The target is an RNA polymerase sigma factor from Pseudomonadota, possibly just one domain of it.

Target sequence: MGPSSSFDLDVETLYTRHHSWLKRWLHKRLGEAADADDLAQDTFVRILRARRPVNDLHRPLAYLATIANSLLVNRWRRLAVERAYAEVLAAQPEQYEISAEARHLLIETLTQLDELLHALSPRVREIFLLSQLDGLTYKQIAAQLSLSVDQVQRAMLKALDRCYASQFE

Starting binder sequence: MKEKEREELMEELVKKLKKVFPGHISESTIEFLVHQIKSPRFYLGKFLIVIIAKKVGIDEDDFRELASLVKELMRIEIEESDDD

Modelled complex:
């Protein structure tokens, strides 16, 4: 009986006890049931790969949420890049056919931009994404976040300054 | 006042793109980037111009000028959007 055999049974027990709770927790944050199912599975796959003991957890739900939150943040980054790609293409004339060169550059560049945006404060990043991916006006963003229009504008200027400065590091 | 300044910056930026990018990326990709300039308040697209310029390694002096023009255009557009 190897450690991996006993560990696998411990992880299966954790799954059986808490999988439904984890799916609901993720669903609230993703808004899509299928995405929540995928990330819940990925959470347990990550636990299996880490091989860290799980039989002594004092706060099993907090442990699961910590791992799932790491995957959730990574999933949000991917979704933002996919949305950004779609918005860039939508800004083109209807007859535009993206070349393989442009597609490659765009995806790599959007991935780098996503990293830059994650270096911003969470509030500044949220405002930028609401403006640029969800198409909200500054007034709509201000109302949704209980901010003034001036605060929204200053956040957009801050995002600009931070992204610009990063290119001269 | 800012509307006229924005249009002049847009024209200058388009001219700069067409001057500095040939030889680094295809003409169709250059036209793709030009369309990002023409999309008002689409800052995501304008950031791409600066990042691509650095990635493909255009001359440092040209890069600095290009990045400055993009930043100024975006600043004006952000400031104009406060009433939207």
């Amino acid at each position: 009986m190897g450690p991996s055999s006993s560990f696998d049974l411990d992880v299966e027990t954790l799954y059986t006890r808490h999988h439904s709770w984890l799916k609901r927790w993720l669903h609230k944050r993703l808004g899509e049931a299928a995405d929540a199912d995928d990330l819940a599975q990925d959470t347990f796959v990550r636990i299996l790969r880490a091989r860290r003991p799980v039989n002594d957890l004092h706060r099993p739900l907090a442990y699961l949420a910590t791992i799932a939150n790491s995957l959730l943040v990574n999933r949000w980054r991917r979704l933002a890049v996919e949305r950004a790609y779609a918005e860039v293409l939508a800004a083109q004339p209807e007859q535009y056919e993206i070349s393989a060169e442009a597609r490659h550059l765009l995806i790599e560049t959007l991935t780098q931009l996503d990293e830059l945006l994650h270096a911003l404060s969470p509030r500044v990043r949220e405002i930028f994404l609401l403006s640029q991916l969800d198409g909200l006006t500054y007034k709509q963003i201000a109302a949704q976040l209980s901010l003034s229009v001036d605060q929204v504008q200053r956040a957009m200027l801050k995002a600009l300054d931070r992204c610009y400065a990063s290119q001269f590091e | 006042m800012k509307e006229k300044e924005r249009e002049e910056l847009m024209e200058e930026l388009v001219k700069k793109l067409k001057k500095v990018f040939p030889g680094h990326i295809s003409e169709s990709t250059i036209e793709f980037l030009v369309h990002q300039i023409k999309s008002p308040r689409f800052y995501l697209g304008k950031f791409l111009i600066v990042i691509i310029a650095k990635k493909v390694g255009i001359d440092e002096d040209d890069f600095r000028e290009l990045a400055s023009l993009v930043k100024e255009l975006m600043r004006i557009e952000i400031e104009e959007s406060d009433d939207d």

Every structure and binding effect described here is computed, not measured.

## Trial 1

What does Phe42Leu + Leu44Glu + Ser68Gln do to the binder? Its loop residue Phe42 rests on target Glu87 and Val88, Leu44 in helix 3 meets target Leu113 and Gln132, and Ser68 in helix 4 grazes target Tyr164.

Prediction: The edits greatly weaken binding. Glu44 and Gln68 form hydrogen bonds, but Glu44 leaves target Leu113 and Leu42 finds no steady partner. The lost hydrophobic contact probably outweighs the polar gains.

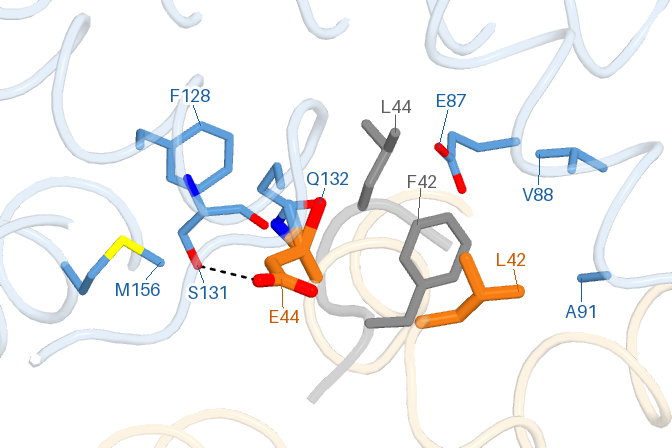
Phe42Leu + Leu44Glu, with old side chains gray, new ones orange, and target residues including Val88, Ser131 and Gln132 blue. Here and below, any dashes link polar atoms that lie close in one sampled model; some don't hold up in repeat predictions, and the text doesn't count them.

## Trial 2

How does Leu44Gln + Ser68Asp + Ile78Val + Asp84Tyr fare? Besides revisiting binder Leu44 and Ser68, it changes Ile78, which lies against target Met156, Leu157 and Leu160 in helix 4's contact area, and the peripheral Asp84.

Prediction: This design binds more weakly. Asp68 hydrogen-bonds to target Tyr164, but Gln44 loses target Leu113 and the shorter Val78 loses target Leu160. Again, thinner hydrophobic packing is a plausible cause.

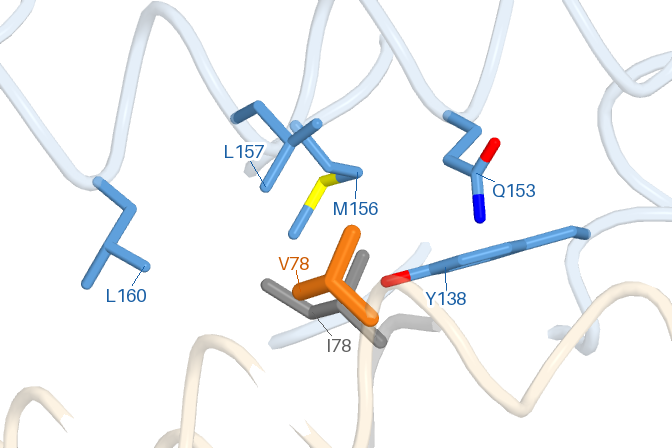
Ile78Val beside target Met156, Leu157 and Leu160.

## Trial 3

What about Lys55Asp + Ser68Leu + Ile78Leu? Alongside the familiar Ser68 and Ile78, this changes binder Lys55 in helix 3, which touches target Leu105 and forms a salt bridge with target Glu108.

Prediction: Binding is much weaker, and the binder cannot be placed reliably. Asp55 may repel target Glu108, though no dependable contacts are available to check.

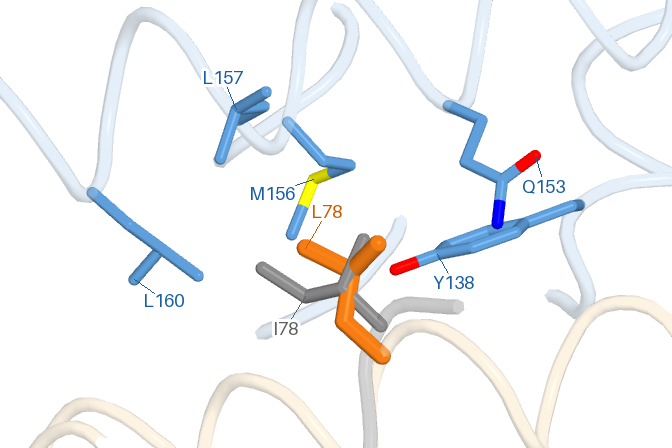
Ile78Leu with target Tyr138, Met156 and Leu160.

## Trial 4

Where does Ser39Pro + Arg41Leu + Lys55Glu lead? In the binder's loop, Ser39 skims target Ala91 and Arg41 makes a backbone hydrogen bond with target Gln132. Lys55 pairs with target Glu108.

Prediction: Binding weakens sharply, again with no trustworthy placement. Charge repulsion at position 55 would fit both this trial and the previous one, but proline could also distort the loop.

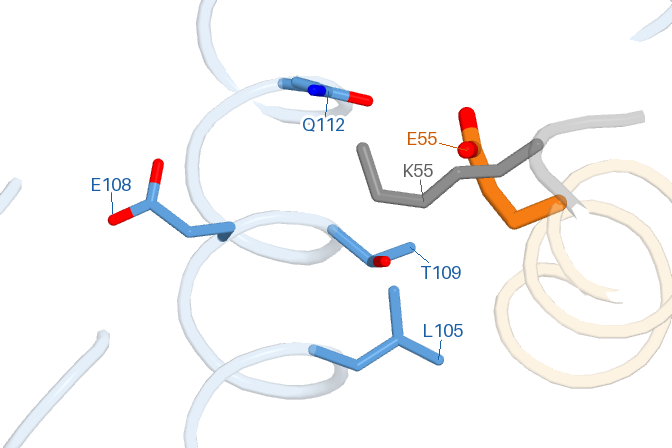
Lys55Glu near target Leu105 and Glu108.

## Trial 5

What follows from Gln36Leu + Phe47Tyr + Lys71Arg? Binder Gln36 in helix 2 brushes target Val88, and Phe47 in helix 3 sits on target Leu113 and Cys163. Lys71 in helix 4 lies along target Leu160 and Tyr164, forming a salt bridge with Asp161.

Prediction: The combination weakens binding. Leu36 settles onto target Val88, and Tyr47 hydrogen-bonds to target Gln167 and the Cys163 backbone. Arg71 keeps its salt bridge but leaves target Leu160, and binder Lys55 loses its own bridge. Those losses may cancel the gains.

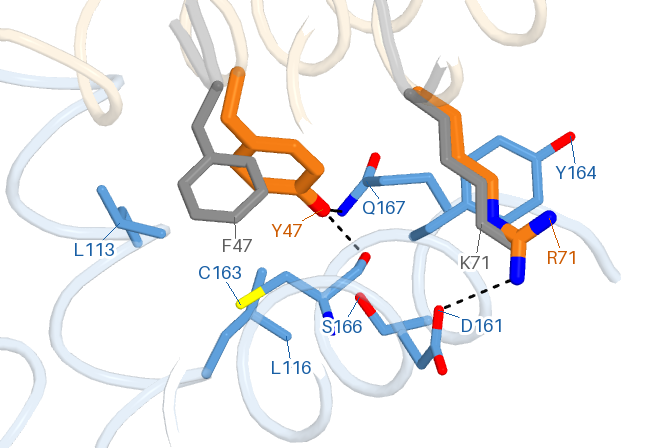
Phe47Tyr + Lys71Arg among target Asp161, Cys163, Tyr164 and Gln167.

## Trial 6

How does the binder respond to Leu48Met + Ile51Leu + Asp82Ala? In helix 3, Leu48 contacts target Leu106, Thr109 and Leu110, while Ile51 contacts target Thr109 and Leu113. Asp82, late in helix 4, only skirts target Tyr138 and Gln153.

Prediction: The design binds more tightly and becomes the baseline. Leu51 additionally reaches target Gln167, and Ala82 nestles against target Tyr138 and Gln153, while Met48 keeps only Leu106. A small, uncharged residue may fit position 82 better, but no edit can be credited alone.

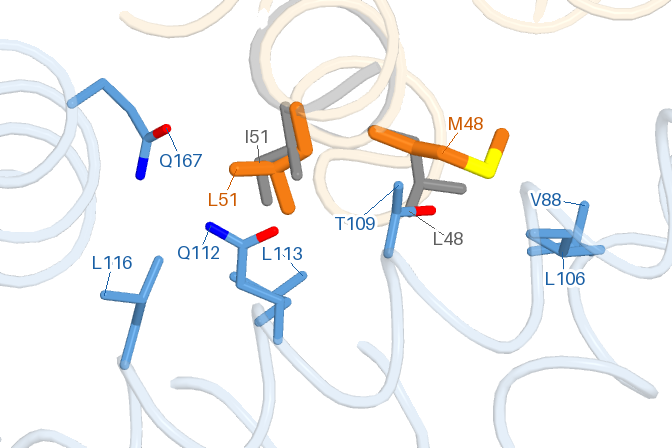
Leu48Met + Ile51Leu with target Leu106, Thr109, Leu113 and Gln167.

## Trial 7

What does Phe42Ile + Ser68Trp + Lys71Thr + Arg75Tyr bring? Binder Phe42 covers target Glu87 and Val88. Along helix 4, Ser68 is near target Tyr164, Lys71 pairs with target Asp161, and Arg75 touches target Leu157.

Prediction: Binding becomes far weaker. Tyr75 gains target Leu160 and a hydrogen bond to Asp161, but Thr71 cannot form the salt bridge and Trp68 hardly engages. Ile42 leaves target Glu87 and Val88, suggesting that, like leucine, it lacks the reach.

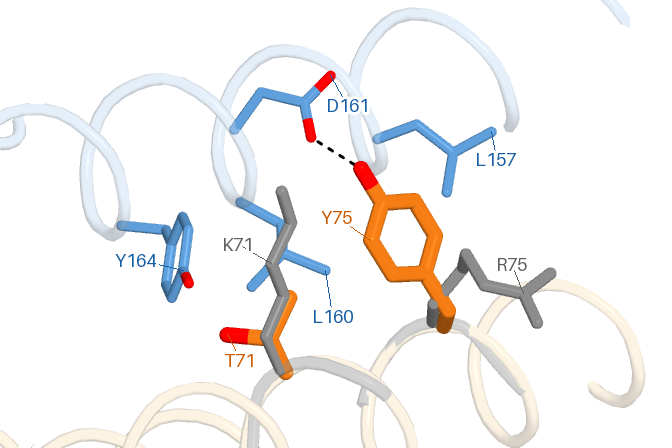
Lys71Thr + Arg75Tyr facing target Leu157, Leu160 and Asp161.

## Trial 8

And Phe42Val + Ile52Pro + Phe63Val + Ile78Val? Binder Ile52 in helix 3 touches target Leu105 and Thr109, and Phe63 in helix 4 meets target Phe168. Phe42 and Ile78 still cover target Val88 and Leu160, respectively.

Prediction: A large loss of binding follows. Val42 has no stable contact, Val63 only grazes the target, and Val78 again loses target Leu160. Smaller side chains probably leave gaps, and Pro52 may disrupt its helix.

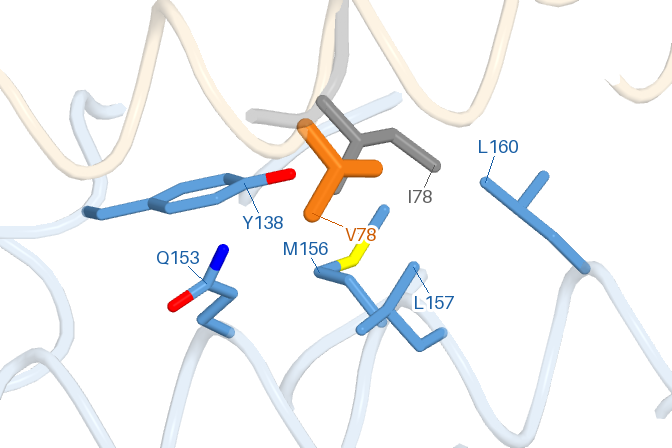
Ile78Val alongside target Tyr138, Met156 and Leu160.

## Trial 9

What happens with Thr29Ile + Phe47Tyr + Lys71Arg? Binder Thr29 in helix 2 hydrogen-bonds to target Glu101. Phe47 touches target Leu113, Cys163 and Tyr164, and Lys71 spans target Leu160, Asp161 and Tyr164.

Prediction: The result is weaker binding. Ile29 gains target Leu105 but has no hydroxyl for Glu101, and binder Ser26 loses its backbone bond to that glutamate. Tyr47 bonds to the target's Cys163 backbone, while Arg71 again leaves Leu160. Either the Glu101 or the Leu160 loss could matter.

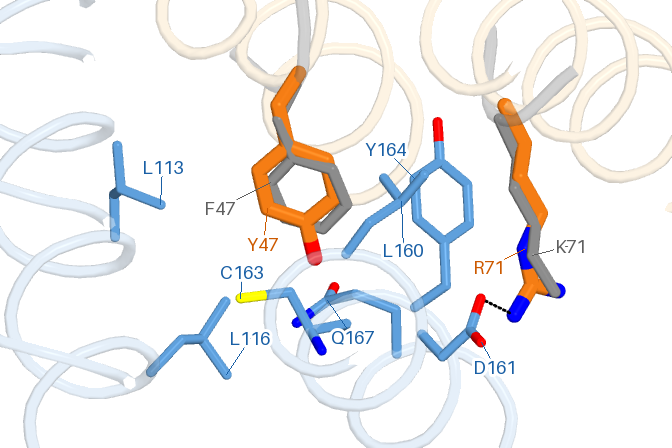
Phe47Tyr + Lys71Arg around target Leu160, Cys163 and Tyr164.

## Trial 10

How about Val56Glu + Ala67Asn + Ser68Gly + Lys71Glu? Binder Val56 has no regular partner. Ala67 in helix 4 touches target Tyr164 and Phe168, Ser68 contributes little contact, and Lys71 pairs with target Asp161.

Prediction: These edits weaken binding. Asn67 preserves alanine's contacts, and neither Glu56 nor Gly68 engages. Glu71 loses target Leu160 and puts negative charge beside Asp161, a likely penalty. Glycine may also loosen the helix.

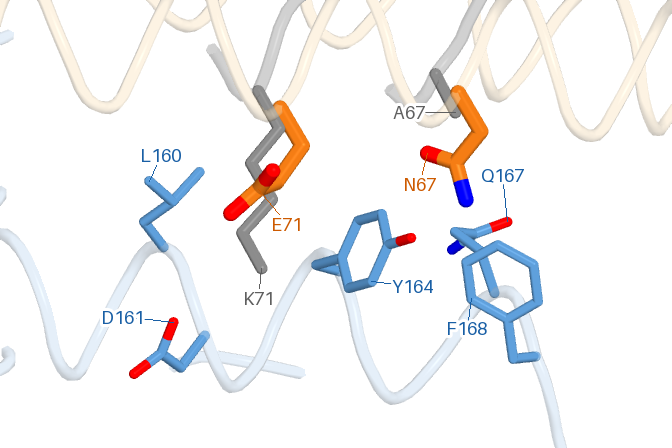
Ala67Asn + Lys71Glu near target Asp161, Tyr164 and Phe168.

## Trial 11

What comes of Phe32Gln + Met74Ala + Ser81Gln? Binder Phe32 in helix 2 lies among target Val88, Gln92, Tyr96 and Ile98. In helix 4, Met74 touches target Leu160 and Ser81 touches target Tyr138.

Prediction: This variant binds much more weakly. Ala74 and Gln81 keep their partners, whereas Gln32 retains only target Ile98 and adds a hydrogen bond to the Glu97 backbone. That is probably poor compensation for a broad aromatic face.

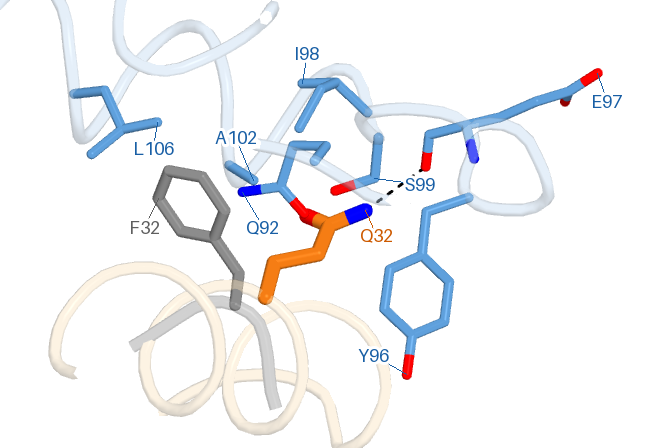
Phe32Gln with target Gln92, Tyr96, Glu97 and Ile98.

## Trial 12

How does Lys55Arg + Lys71Met + Ile78Ala + Ala82Ser compare? The binder's lysines pair with target Glu108 and Asp161, respectively. Ile78 covers target Tyr138, Met156, Leu157 and Leu160, and Ala82 touches target Tyr138 and Gln153.

Prediction: Binding falls steeply. Arg55 keeps its salt bridge, Met71 keeps only the packing, and Ser82 loses target Gln153. Ala78 retains just a backbone bond to target Tyr138, so the uncovered hydrophobic patch is the leading suspect.

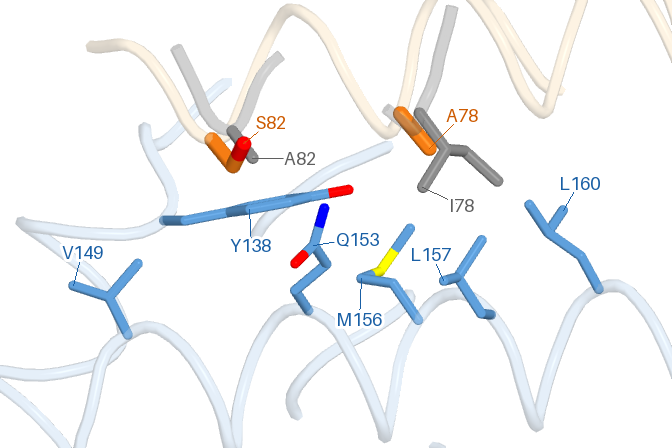
Ile78Ala + Ala82Ser by target Tyr138, Gln153 and Met156.

## Trial 13

What is the effect of Gln36Met + Phe47Leu + Leu51Phe + Glu79Leu? Binder Phe47 and Leu51 share target Leu113, with Phe47 also touching Cys163 and Tyr164. Gln36 and Glu79 only brush the target.

Prediction: Binding is essentially unchanged, so the baseline stays. Phe51 spreads onto target Gln112, Leu116 and Cys163, and Met36 meets target Val88. However, Leu47 loses target Tyr164, and binder Lys71 loses target Leu160 and Asp161. Gains and losses seem to balance.

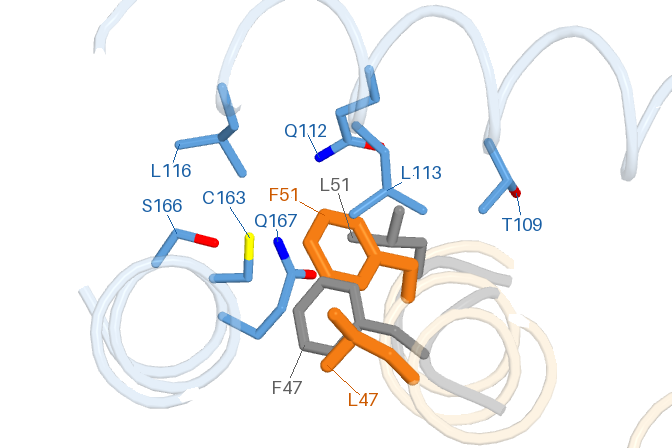
Phe47Leu + Leu51Phe against target Leu113, Leu116 and Cys163.

## Trial 14

What does Gln36Leu + Phe42Met + Phe47Tyr + Lys71Leu yield? Binder Gln36 skims target Val88, and Phe42 covers target Glu87 and Val88. Phe47 sits by target Cys163, and Lys71 spans target Leu160, Asp161 and Tyr164.

Prediction: The edits strengthen binding and form the new baseline. Leu36 contacts target Val88, the long, flexible Met42 preserves phenylalanine's partners, and Tyr47 reaches target Leu116 and hydrogen-bonds to Gln167. Leu71 gives up the salt bridge but covers target Leu160, Cys163 and Tyr164.

Leu36 and Tyr47 also appear in trial 5, so Leu71 may suit them better than arginine does. Met42 and the changed baseline prevent a firm conclusion.

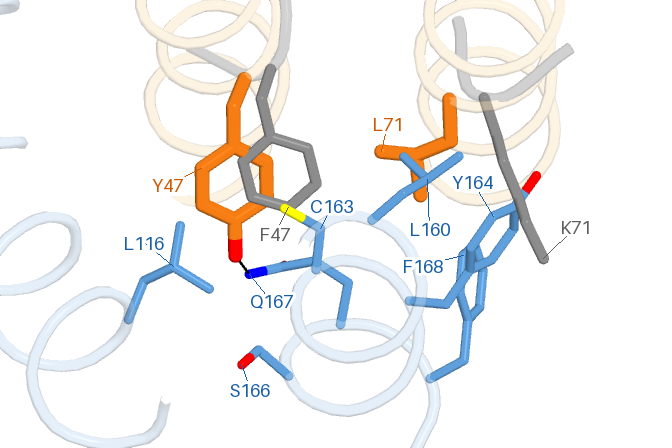
Phe47Tyr + Lys71Leu amid target Leu116, Leu160, Cys163 and Gln167.

## Trial 15

How does Met48Leu + Phe63Ser + Arg75Phe + Glu79Leu perform? Binder Met48 touches target Val88 and Leu106, and Arg75 touches target Leu160. Phe63 and Glu79 make only glancing contact.

Prediction: Binding is substantially weakened. Phe75 adds target Leu157, but Leu48 trades its partners for target Leu110, and Ser63 detaches. Binder Arg41 loses target Gln132, and Tyr43 loses target Phe128 and Met156. The interface may have shifted, though the contacts don't identify the edit responsible.

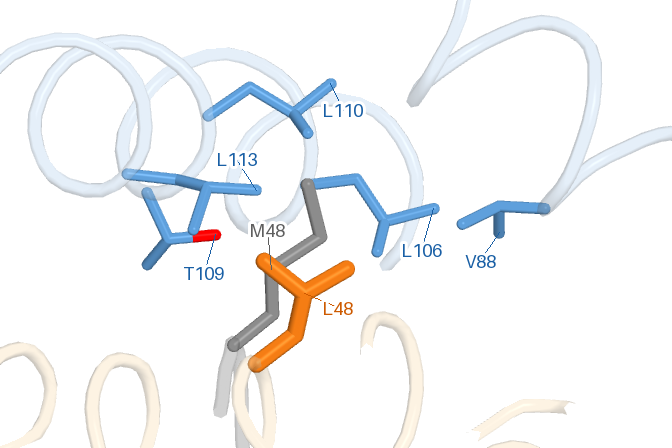
Met48Leu with target Val88, Leu106 and Leu110.

## What the predictions favor

The best design comes from trial 14 and carries Gln36Leu + Phe42Met + Phe47Tyr + Leu48Met + Ile51Leu + Lys71Leu + Asp82Ala. It is predicted to bind far more tightly than the starting binder, with a confidently modelled interface.

Final binder sequence: MKEKEREELMEELVKKLKKVFPGHISESTIEFLVHLIKSPRMYLGKYMIVLIAKKVGIDEDDFRELASLVLELMRIEIEESADD

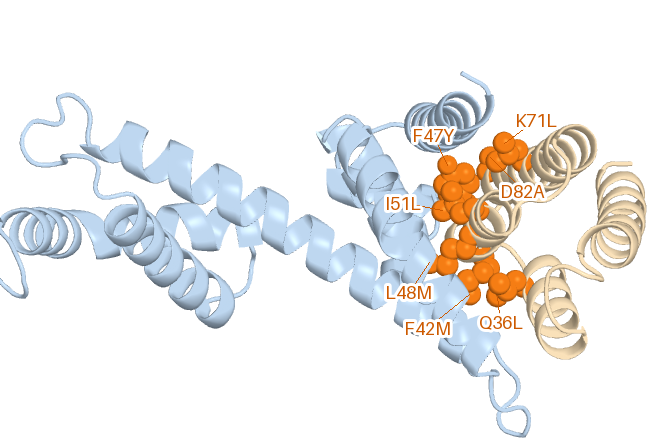
The final complex, with the target pale blue, the binder pale orange, and side chains that differ from the start as orange spheres.

Although edits always come in groups, the predictions favor broad hydrophobic coverage. That means an aromatic at binder position 32, methionine or phenylalanine at 42, and Leu36 and Met48 against target Val88. Binder Leu44 covers target Leu113 and Phe128, while Leu51 meets target Thr109. Along helix 4, Leu71, Met74 and Ile78 surround target Leu160, and the small Ala82 fits against target Tyr138.

Polar contacts anchor this surface: binder Ser26 and Thr29 to target Glu101, the backbone of Arg41 and Tyr43 to target Gln132, and Tyr47, when accompanied by Leu71, to target Gln167.

The predictions disfavor polar residues at binder positions 32 and 44, leucine, isoleucine or valine at 42, smaller residues at 78, helix-breaking proline at 52, and acids at 55 or 71, which face the target's own acids. An extra hydrogen bond rarely appears to repay lost hydrophobic contact.